Substitutions in an antibody Fv against Darcynin 1

The target is bacterial Darcynin 1: MNHCFLMVQVLPAWLRLSRSERNRLFESEVLSLLPKHPGVSLRHFDCEAYTALCSDVLMLAVPDARALHFFVEALKDSALITEPYFEIRQIIPAWEDGFRAYEAGQEPKVMP

The starting Fv, numbered sequentially along each chain: VH: QITLKESGPTLVKPTQTLTLTCTFSGFDPDDIVRLDSWIRQPPGKALEWLASIGWLGTEYYNPSLKSRLTVTKDTSKNQVVLTMTNMDPVDTATYYCARLLNPGLGYWGQGTLVTVSS VL: DIQMTQSPSSLSTSVGDRVTITCRASQDIKDELAWYQQKPGKAPKLLIYDATNLQSGVASRFSGSGSGTDFTFTISSLQPEDVATYFCQQFNWENQTFGQGTKLEIK

Modelled complex:
Amino acid sequence: MNHCFLMVQVLPAWLRLSRSERNRLFESEVLSLLPKHPGVSLRHFDCEAYTALCSDVLMLAVPDARALHFFVEALKDSALITEPYFEIRQIIPAWEDGFRAYEAGQEPKVMP
Amino acid sequence: QITLKESGPTLVKPTQTLTLTCTFSGFDPDDIVRLDSWIRQPPGKALEWLASIGWLGTEYYNPSLKSRLTVTKDTSKNQVVLTMTNMDPVDTATYYCARLLNPGLGYWGQGTLVTVSS
Amino acid sequence: DIQMTQSPSSLSTSVGDRVTITCRASQDIKDELAWYQQKPGKAPKLLIYDATNLQSGVASRFSGSGSGTDFTFTISSLQPEDVATYFCQQFNWENQTFGQGTKLEIK
């Protein structure tokens, strides 16, 4: 497992904020966590126009499960979650192209 | 590796506006966790934080100086600019720019001495 | 407004001695504290972040401890190249406050 997809839903309190207030909170509450969690990186995706399941996806790349656990705990303690401005709908751990690693281990040697 | 360099006038008259530019060079085009800060140090005295600007353009100011400060950035030129109005002789200091590394300021420019006198 | 009170203001000691510098915050700042070394005519150098974490490339004789309001910086065995002024800093994205500094000299 080397990735995690956080499906989050924006809440009305966030929608009432100005763009500048939203930017400040994302920088100070989310981006500020990344230097504290070595090896964790984050990409943000808007999906609100394409699905009713969630408004946004946070894609995390992580070195291991311990790093994921600590980052998610820190995120849950942030103002984004505690005010709340967003609700975490799902946490989806994943292994990038994990089927390739499985297939590489399944190929037997051919006997002469 | 990132290199920072402050540029601007070294002598300013009282009441004038100081404009300082920090130019970043070197490898780090994908660092999305950026916080760039301006810090000053009067001769023989403590460091004082002036302002910072984040990756998304959010501006943070020392509350005691906020009315005199503006920080902006030009990402196309890899530059951050500080403007400080109504300069006074007490503002004579070495001015540094610095960038976040870990929860702290890990990258610093060499500093530029700005003297405010008639 | 957070104020950082650093002590002592100056310190003179011998090579090989243990050096201790303290920093007190006017309110709880959790672990949001950094330590810097500044040599004359040079920019500060980050030594320790989040109160206890040694910055990459910094000698292991430097260490930090504490949380909340009371923080300590230690040099386990002073070396000649450690002559400098040392600063603590409350650091977060919205506000930064430096201590007054401690000037360290060798007898």

Every structure and binding outcome here is predicted by modelling, not measured.

1. The first mutant combines heavy T58->L and light E94->Q. Heavy T58 rests against target R24 and hydrogen-bonds to target E27, while light E94 forms a salt bridge with target R24 and touches target S28. Once both substitutions are made, the binder is predicted to grip far more loosely than the starting design. No reliable pose emerges. Losing either the hydroxyl or the negative charge could be responsible.

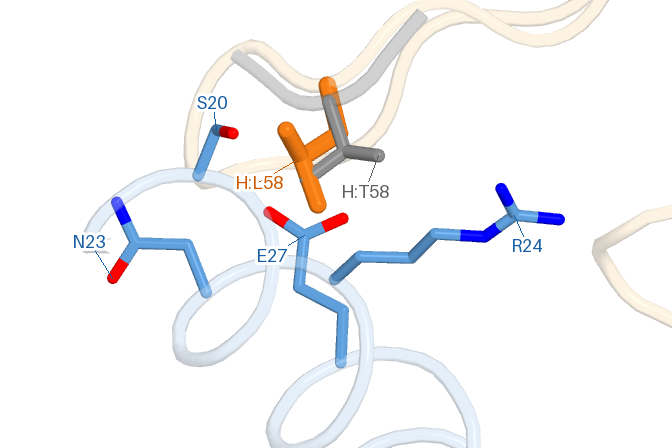
Heavy T58->L near target S20, N23, R24 and E27, with the old side chain gray, the new one orange and target residues blue. Each close-up shows one of several predicted models, with close polar atoms joined by dashes; some don't hold up in repeat predictions, and the text doesn't count them.

2. Heavy Y60->K replaces a CDR-H2 tyrosine that lies against target R24 and hydrogen-bonds to target E27. This substitution is predicted to disfavor binding. The model cannot place the mutant confidently, but lysine lacks the ring and probably brings unwelcome positive charge toward target R24.

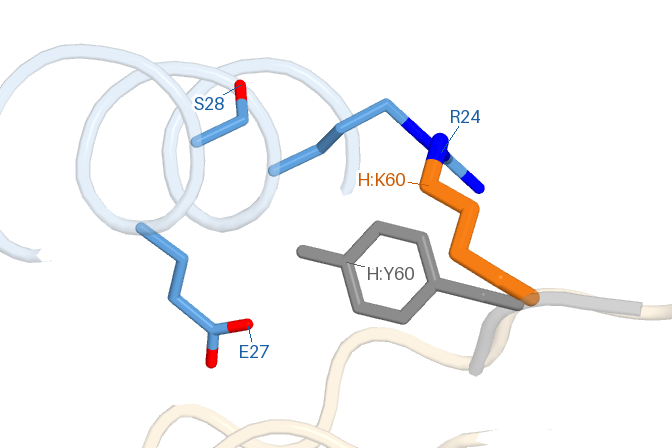
Heavy Y60->K overlaid on the earlier pose, with target R24, E27 and S28.

3. Heavy P103->K changes the CDR-H3 proline that contacts target P35 and K36. After the substitution, computed affinity is far lower. There is no dependable structure to explain why. Lysine may give up the proline's packing and loop rigidity without adding a compensating contact.

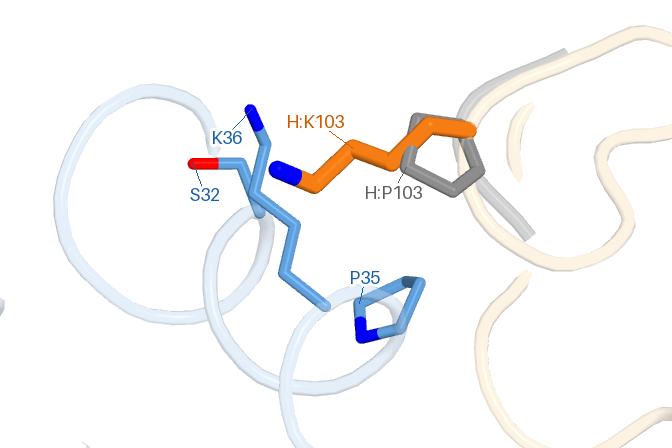
Heavy P103->K overlaid on the earlier pose, with target S32, P35 and K36.

4. Light E94->Q now comes alone, at the CDR-L3 residue that pairs with target R24 and touches target S28. Once it is made, the binder is expected to hold the target far more loosely. The pose is uncertain, but glutamine keeps roughly the same shape, so the lost charge is the likely cause. This substitution could by itself account for mutant 1.

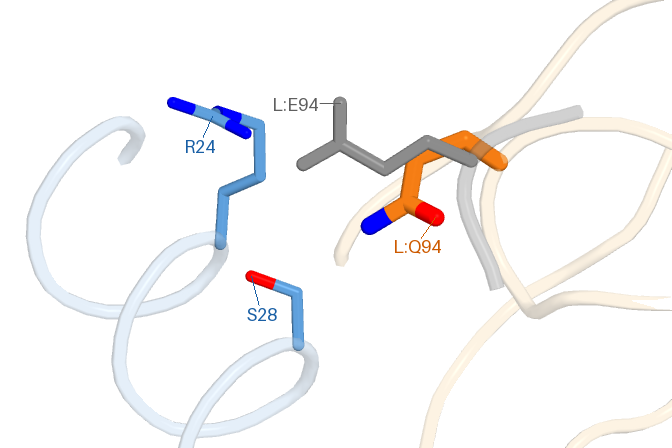
Light E94->Q with target R24 and S28.

5. Heavy G54->K adds a long side chain at a CDR-H2 glycine that only grazes target E27. The substitution strongly disfavors binding in the prediction, and no convincing complex results. A side chain here may crowd or reshape the loop, whose next three residues bond to target E27 through their backbone.

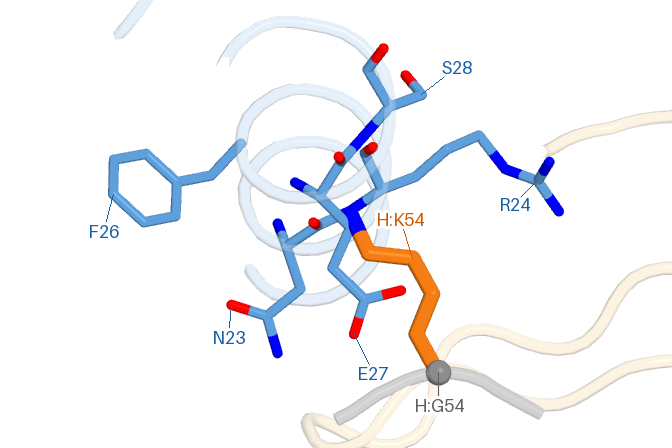
Heavy G54->K overlaid on the earlier pose, with target N23, R24, F26, E27 and S28.

6. Heavy L56->G replaces a leucine that nestles against target N23, F26 and E27 and makes a backbone hydrogen bond to the last. After the substitution, predicted affinity is much lower. No pose is trustworthy. Glycine could in principle keep the backbone bond, so lost packing or a floppier loop is the likelier explanation.

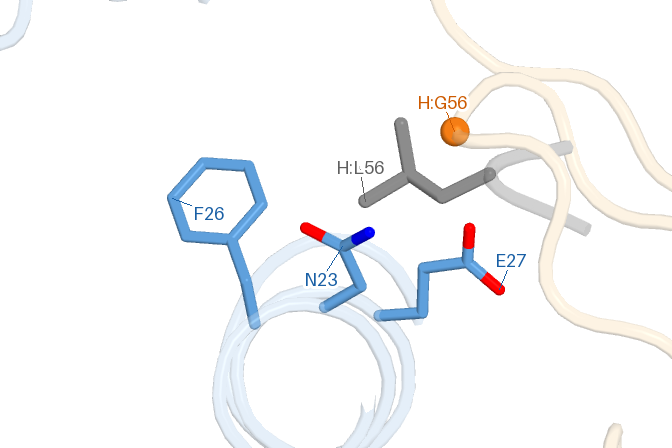
Heavy L56->G with target N23, F26 and E27.

7. Light W93->Y swaps the CDR-L3 tryptophan lying on target E27 and S32 for another aromatic. Once it is made, the modelled grip is looser than that of the start, which remains the best design so far. The new contacts are uncertain, though the smaller ring plausibly covers less of the target helix.

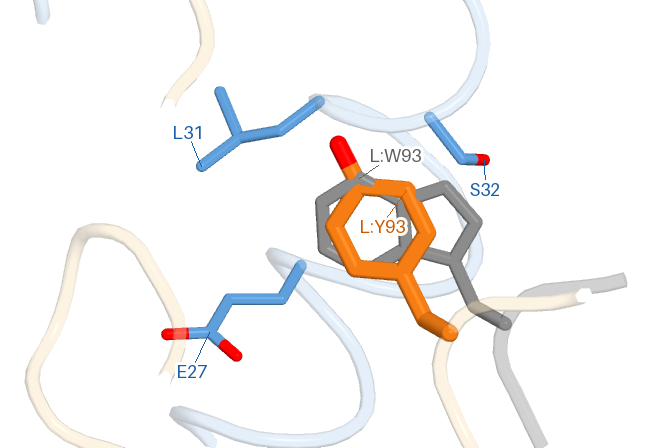
Light W93->Y with target E27, L31 and S32.

8. This mutant pairs heavy W55->Y with light E32->D. Heavy W55 bonds to target E27 through its backbone, and light E32 hardly reaches target K36. Together the substitutions are predicted to favor binding, and both carry forward. Heavy Y55 keeps the backbone bond, while light D32 forms a salt bridge with target K36, already a partner of light D31 and D50. The shorter acid may position its charge better, but neither substitution is tested alone.

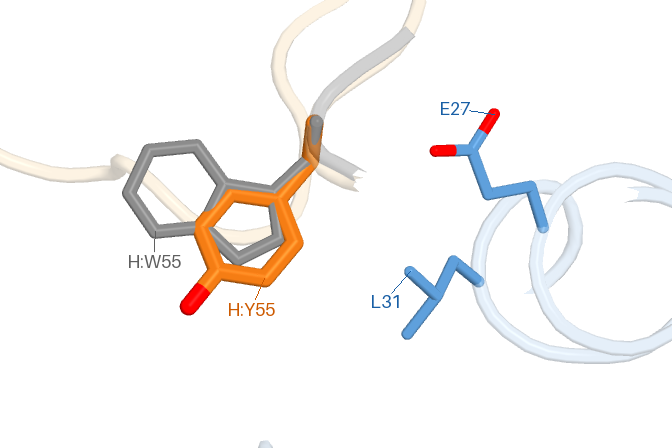
Heavy W55->Y with target E27 and L31.

9. Light W93->L and light E94->D alter adjacent residues. In the best design so far, the tryptophan covers target E27, L31 and S32, and the glutamate pairs with target R24 and hydrogen-bonds to target S28. After both substitutions, computed affinity is far lower. Light L93 touches only target S32, light D94 makes no lasting contact, and heavy E59 and Y60 lose contacts with target R24. Both new side chains probably have too little reach, even though the charge is preserved.

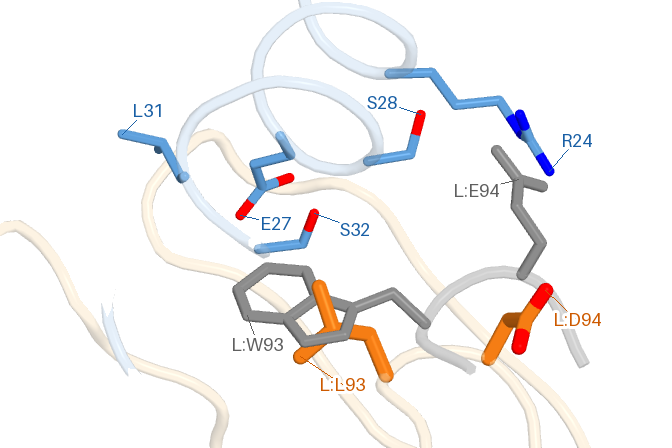
Light W93->L and E94->D with target R24, E27, S28, L31 and S32.

10. Heavy I32->F comes with heavy T58->K. The CDR-H1 isoleucine just brushes target L31 and L42, and the threonine contacts target R24 and E27. Once both are changed, the binder is predicted to grip much more loosely than the best design so far. Without a reliable pose, crowding by phenylalanine and repulsion between lysine and target R24 both remain possible.

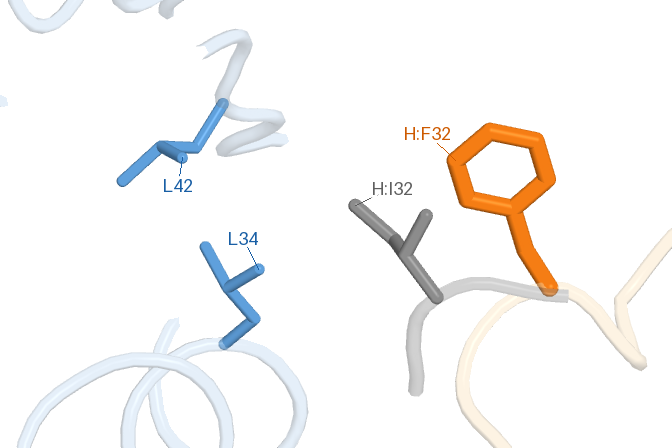
Heavy I32->F overlaid on the earlier pose, with target L34 and L42.

11. Heavy T58->S and light W93->L change the threonine beside target R24 and E27 and the tryptophan over target E27, L31 and S32. The pair strongly disfavors binding in the model. Heavy S58 keeps the threonine's contacts and adds a hydrogen bond to the backbone of target R24. Light L93 touches target E27 and S28 but leaves target L31 and S32. The missing indole is the likelier cause, in line with mutant 7.

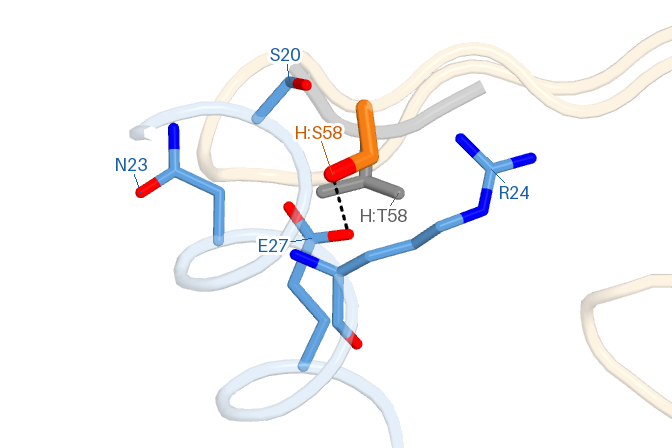
Heavy T58->S with target S20, N23, R24 and E27.

12. Heavy P103->R is combined with light N95->S. The proline sits against target P35 and K36, while the asparagine has no persistent target contact. After these substitutions, predicted affinity is higher, and both are kept. Heavy R103 retains the packing and hydrogen-bonds to the backbone of target S32, despite lying near the like charge of target K36. Light S95 stays off the target, and light W93 trades contact with target L31 for target S28. Arginine may supply a bond that lysine could not in mutant 3, but an indirect effect of the serine is also possible.

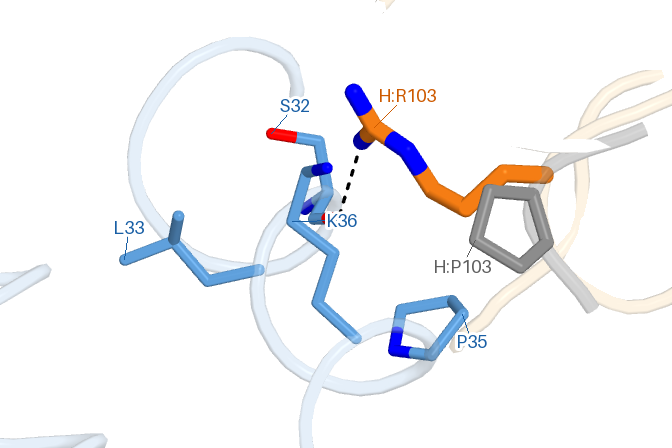
Heavy P103->R with target S32, L33, P35 and K36.

13. Heavy T58->S, on its own, removes a methyl group from the residue touching target R24 and bonding to target E27. Once it is made, the binder is expected to grip about as tightly as the best design so far, so threonine stays. Serine keeps both contacts and again bonds to the backbone of target R24, with no evident net benefit. The methyl appears dispensable, which further implicates light W93->L in mutant 11.

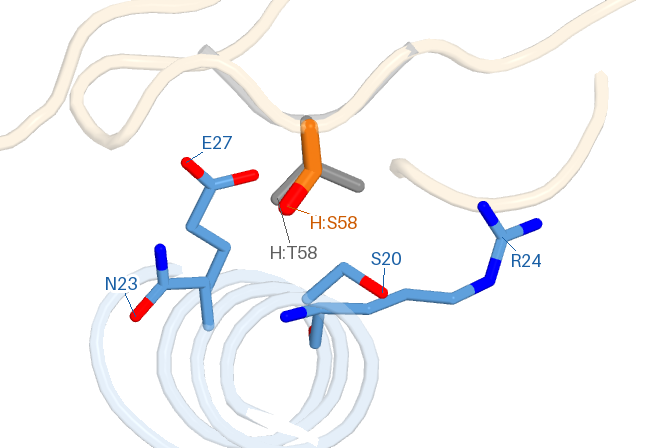
Heavy T58->S beside target S20, N23, R24 and E27.

14. Heavy I32->L accompanies heavy T58->S. The isoleucine now leans on target L31, and the threonine still meets target R24 and E27. This combination is predicted to strongly disfavor binding. Yet heavy L32 touches target L31 and L42, heavy S58 behaves as before, heavy L56 gains a backbone bond to target N23, and light W93 gains a bond to target E27 and contact with target L31. These contacts do not explain the drop. Since the serine alone is neutral, the leucine is the likely cause.

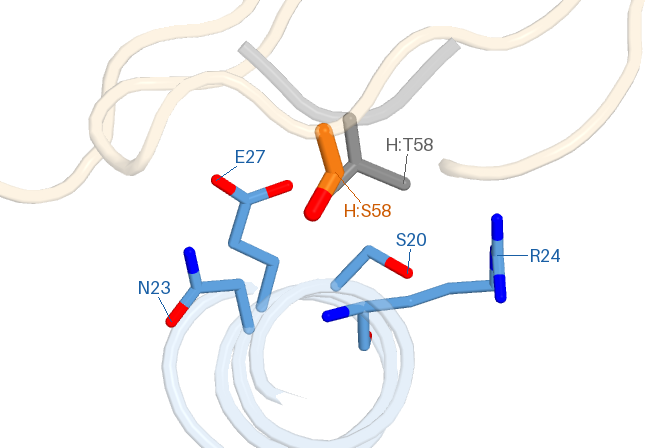
Heavy T58->S near target S20, N23, R24 and E27.

15. Heavy G54->E and heavy G57->D replace two glycines, the first skimming target E27 and the second bonding to it through the backbone. After both substitutions, modelled affinity is far lower. No credible pose is found. Two acids would probably repel target E27, and side chains may also distort this turn, as suspected in mutant 5.

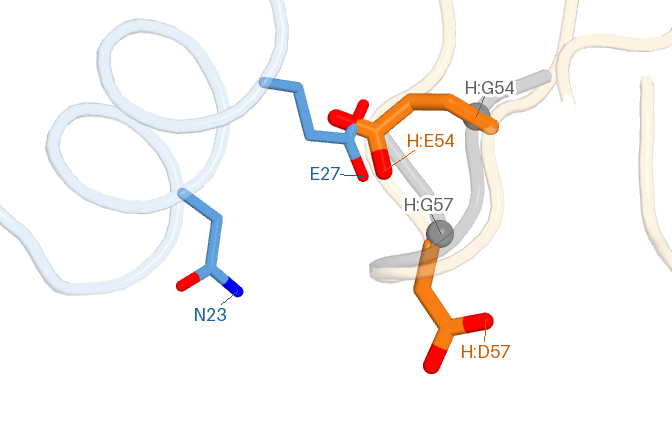
Heavy G54->E and G57->D overlaid on the earlier pose, with target N23 and E27.

16. Heavy T58->G removes the side chain that rests on target R24 and hydrogen-bonds to target E27. Once it is made, the binder is predicted to grip more tightly than the best design so far, and the substitution is kept. Heavy G58 bonds to target E27 through its backbone. Heavy L56 gains a backbone bond to target N23, heavy Y60 bonds to the backbone of target R24, and heavy I32 reaches target L34. Glycine probably lets the loop settle closer to the helix.

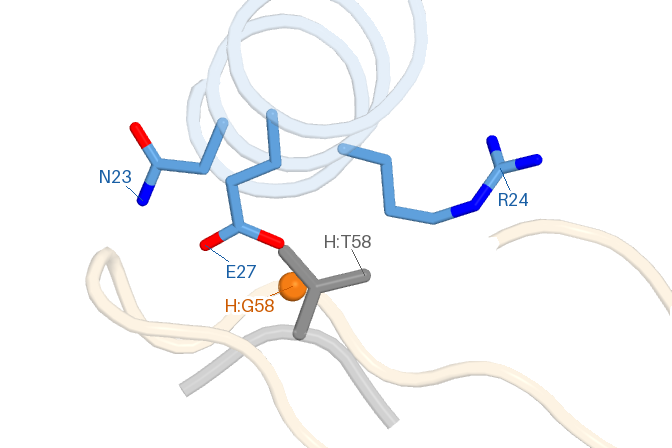
Heavy T58->G with target N23, R24 and E27.

The best design overall is mutant 16, carrying heavy W55->Y, T58->G and P103->R with light E32->D and N95->S. Its interface is modelled with confidence, and its predicted binding is far better than the start's.

Its sequence: VH: QITLKESGPTLVKPTQTLTLTCTFSGFDPDDIVRLDSWIRQPPGKALEWLASIGYLGGEYYNPSLKSRLTVTKDTSKNQVVLTMTNMDPVDTATYYCARLLNRGLGYWGQGTLVTVSS VL: DIQMTQSPSSLSTSVGDRVTITCRASQDIKDDLAWYQQKPGKAPKLLIYDATNLQSGVASRFSGSGSGTDFTFTISSLQPEDVATYFCQQFNWESQTFGQGTKLEIK

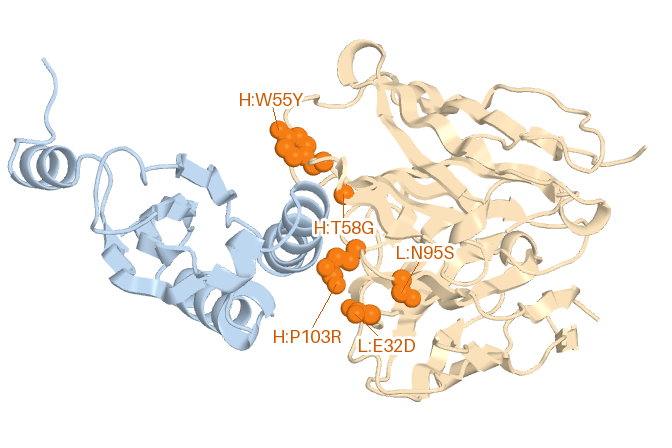
The whole final complex, with the target pale blue, the binder pale orange and side chains that differ from the start as orange spheres.

For this target, the predictions favor a CDR-H2 that presents the backbone of heavy residues 55 to 58 to target E27. That arrangement appears to suit glycine at heavy 54, 57 and 58, a leucine at heavy 56 for packing, and a tyrosine at heavy 60 spanning target R24 and E27.

They also favor acids facing the target's basic residues: a full-length glutamate at light 94 for target R24, and light D31 and D50 for target K36. Light D32 is retained, although its salt bridge is absent from the final model. The helix surface is covered by the large ring of light W93 and by hydrophobic heavy I32 and V33 around target L31, L34 and P35. Arginine at heavy 103 fits beside target S32, P35 and K36, at least alongside light S95.

The predictions argue against neutralizing light E94, shrinking light W93 or heavy L56, and placing lysine at heavy 54, 60 or 103. Paired substitutions also caution against shortening light E94, replacing heavy I32 with leucine or phenylalanine, and putting acids next to target E27.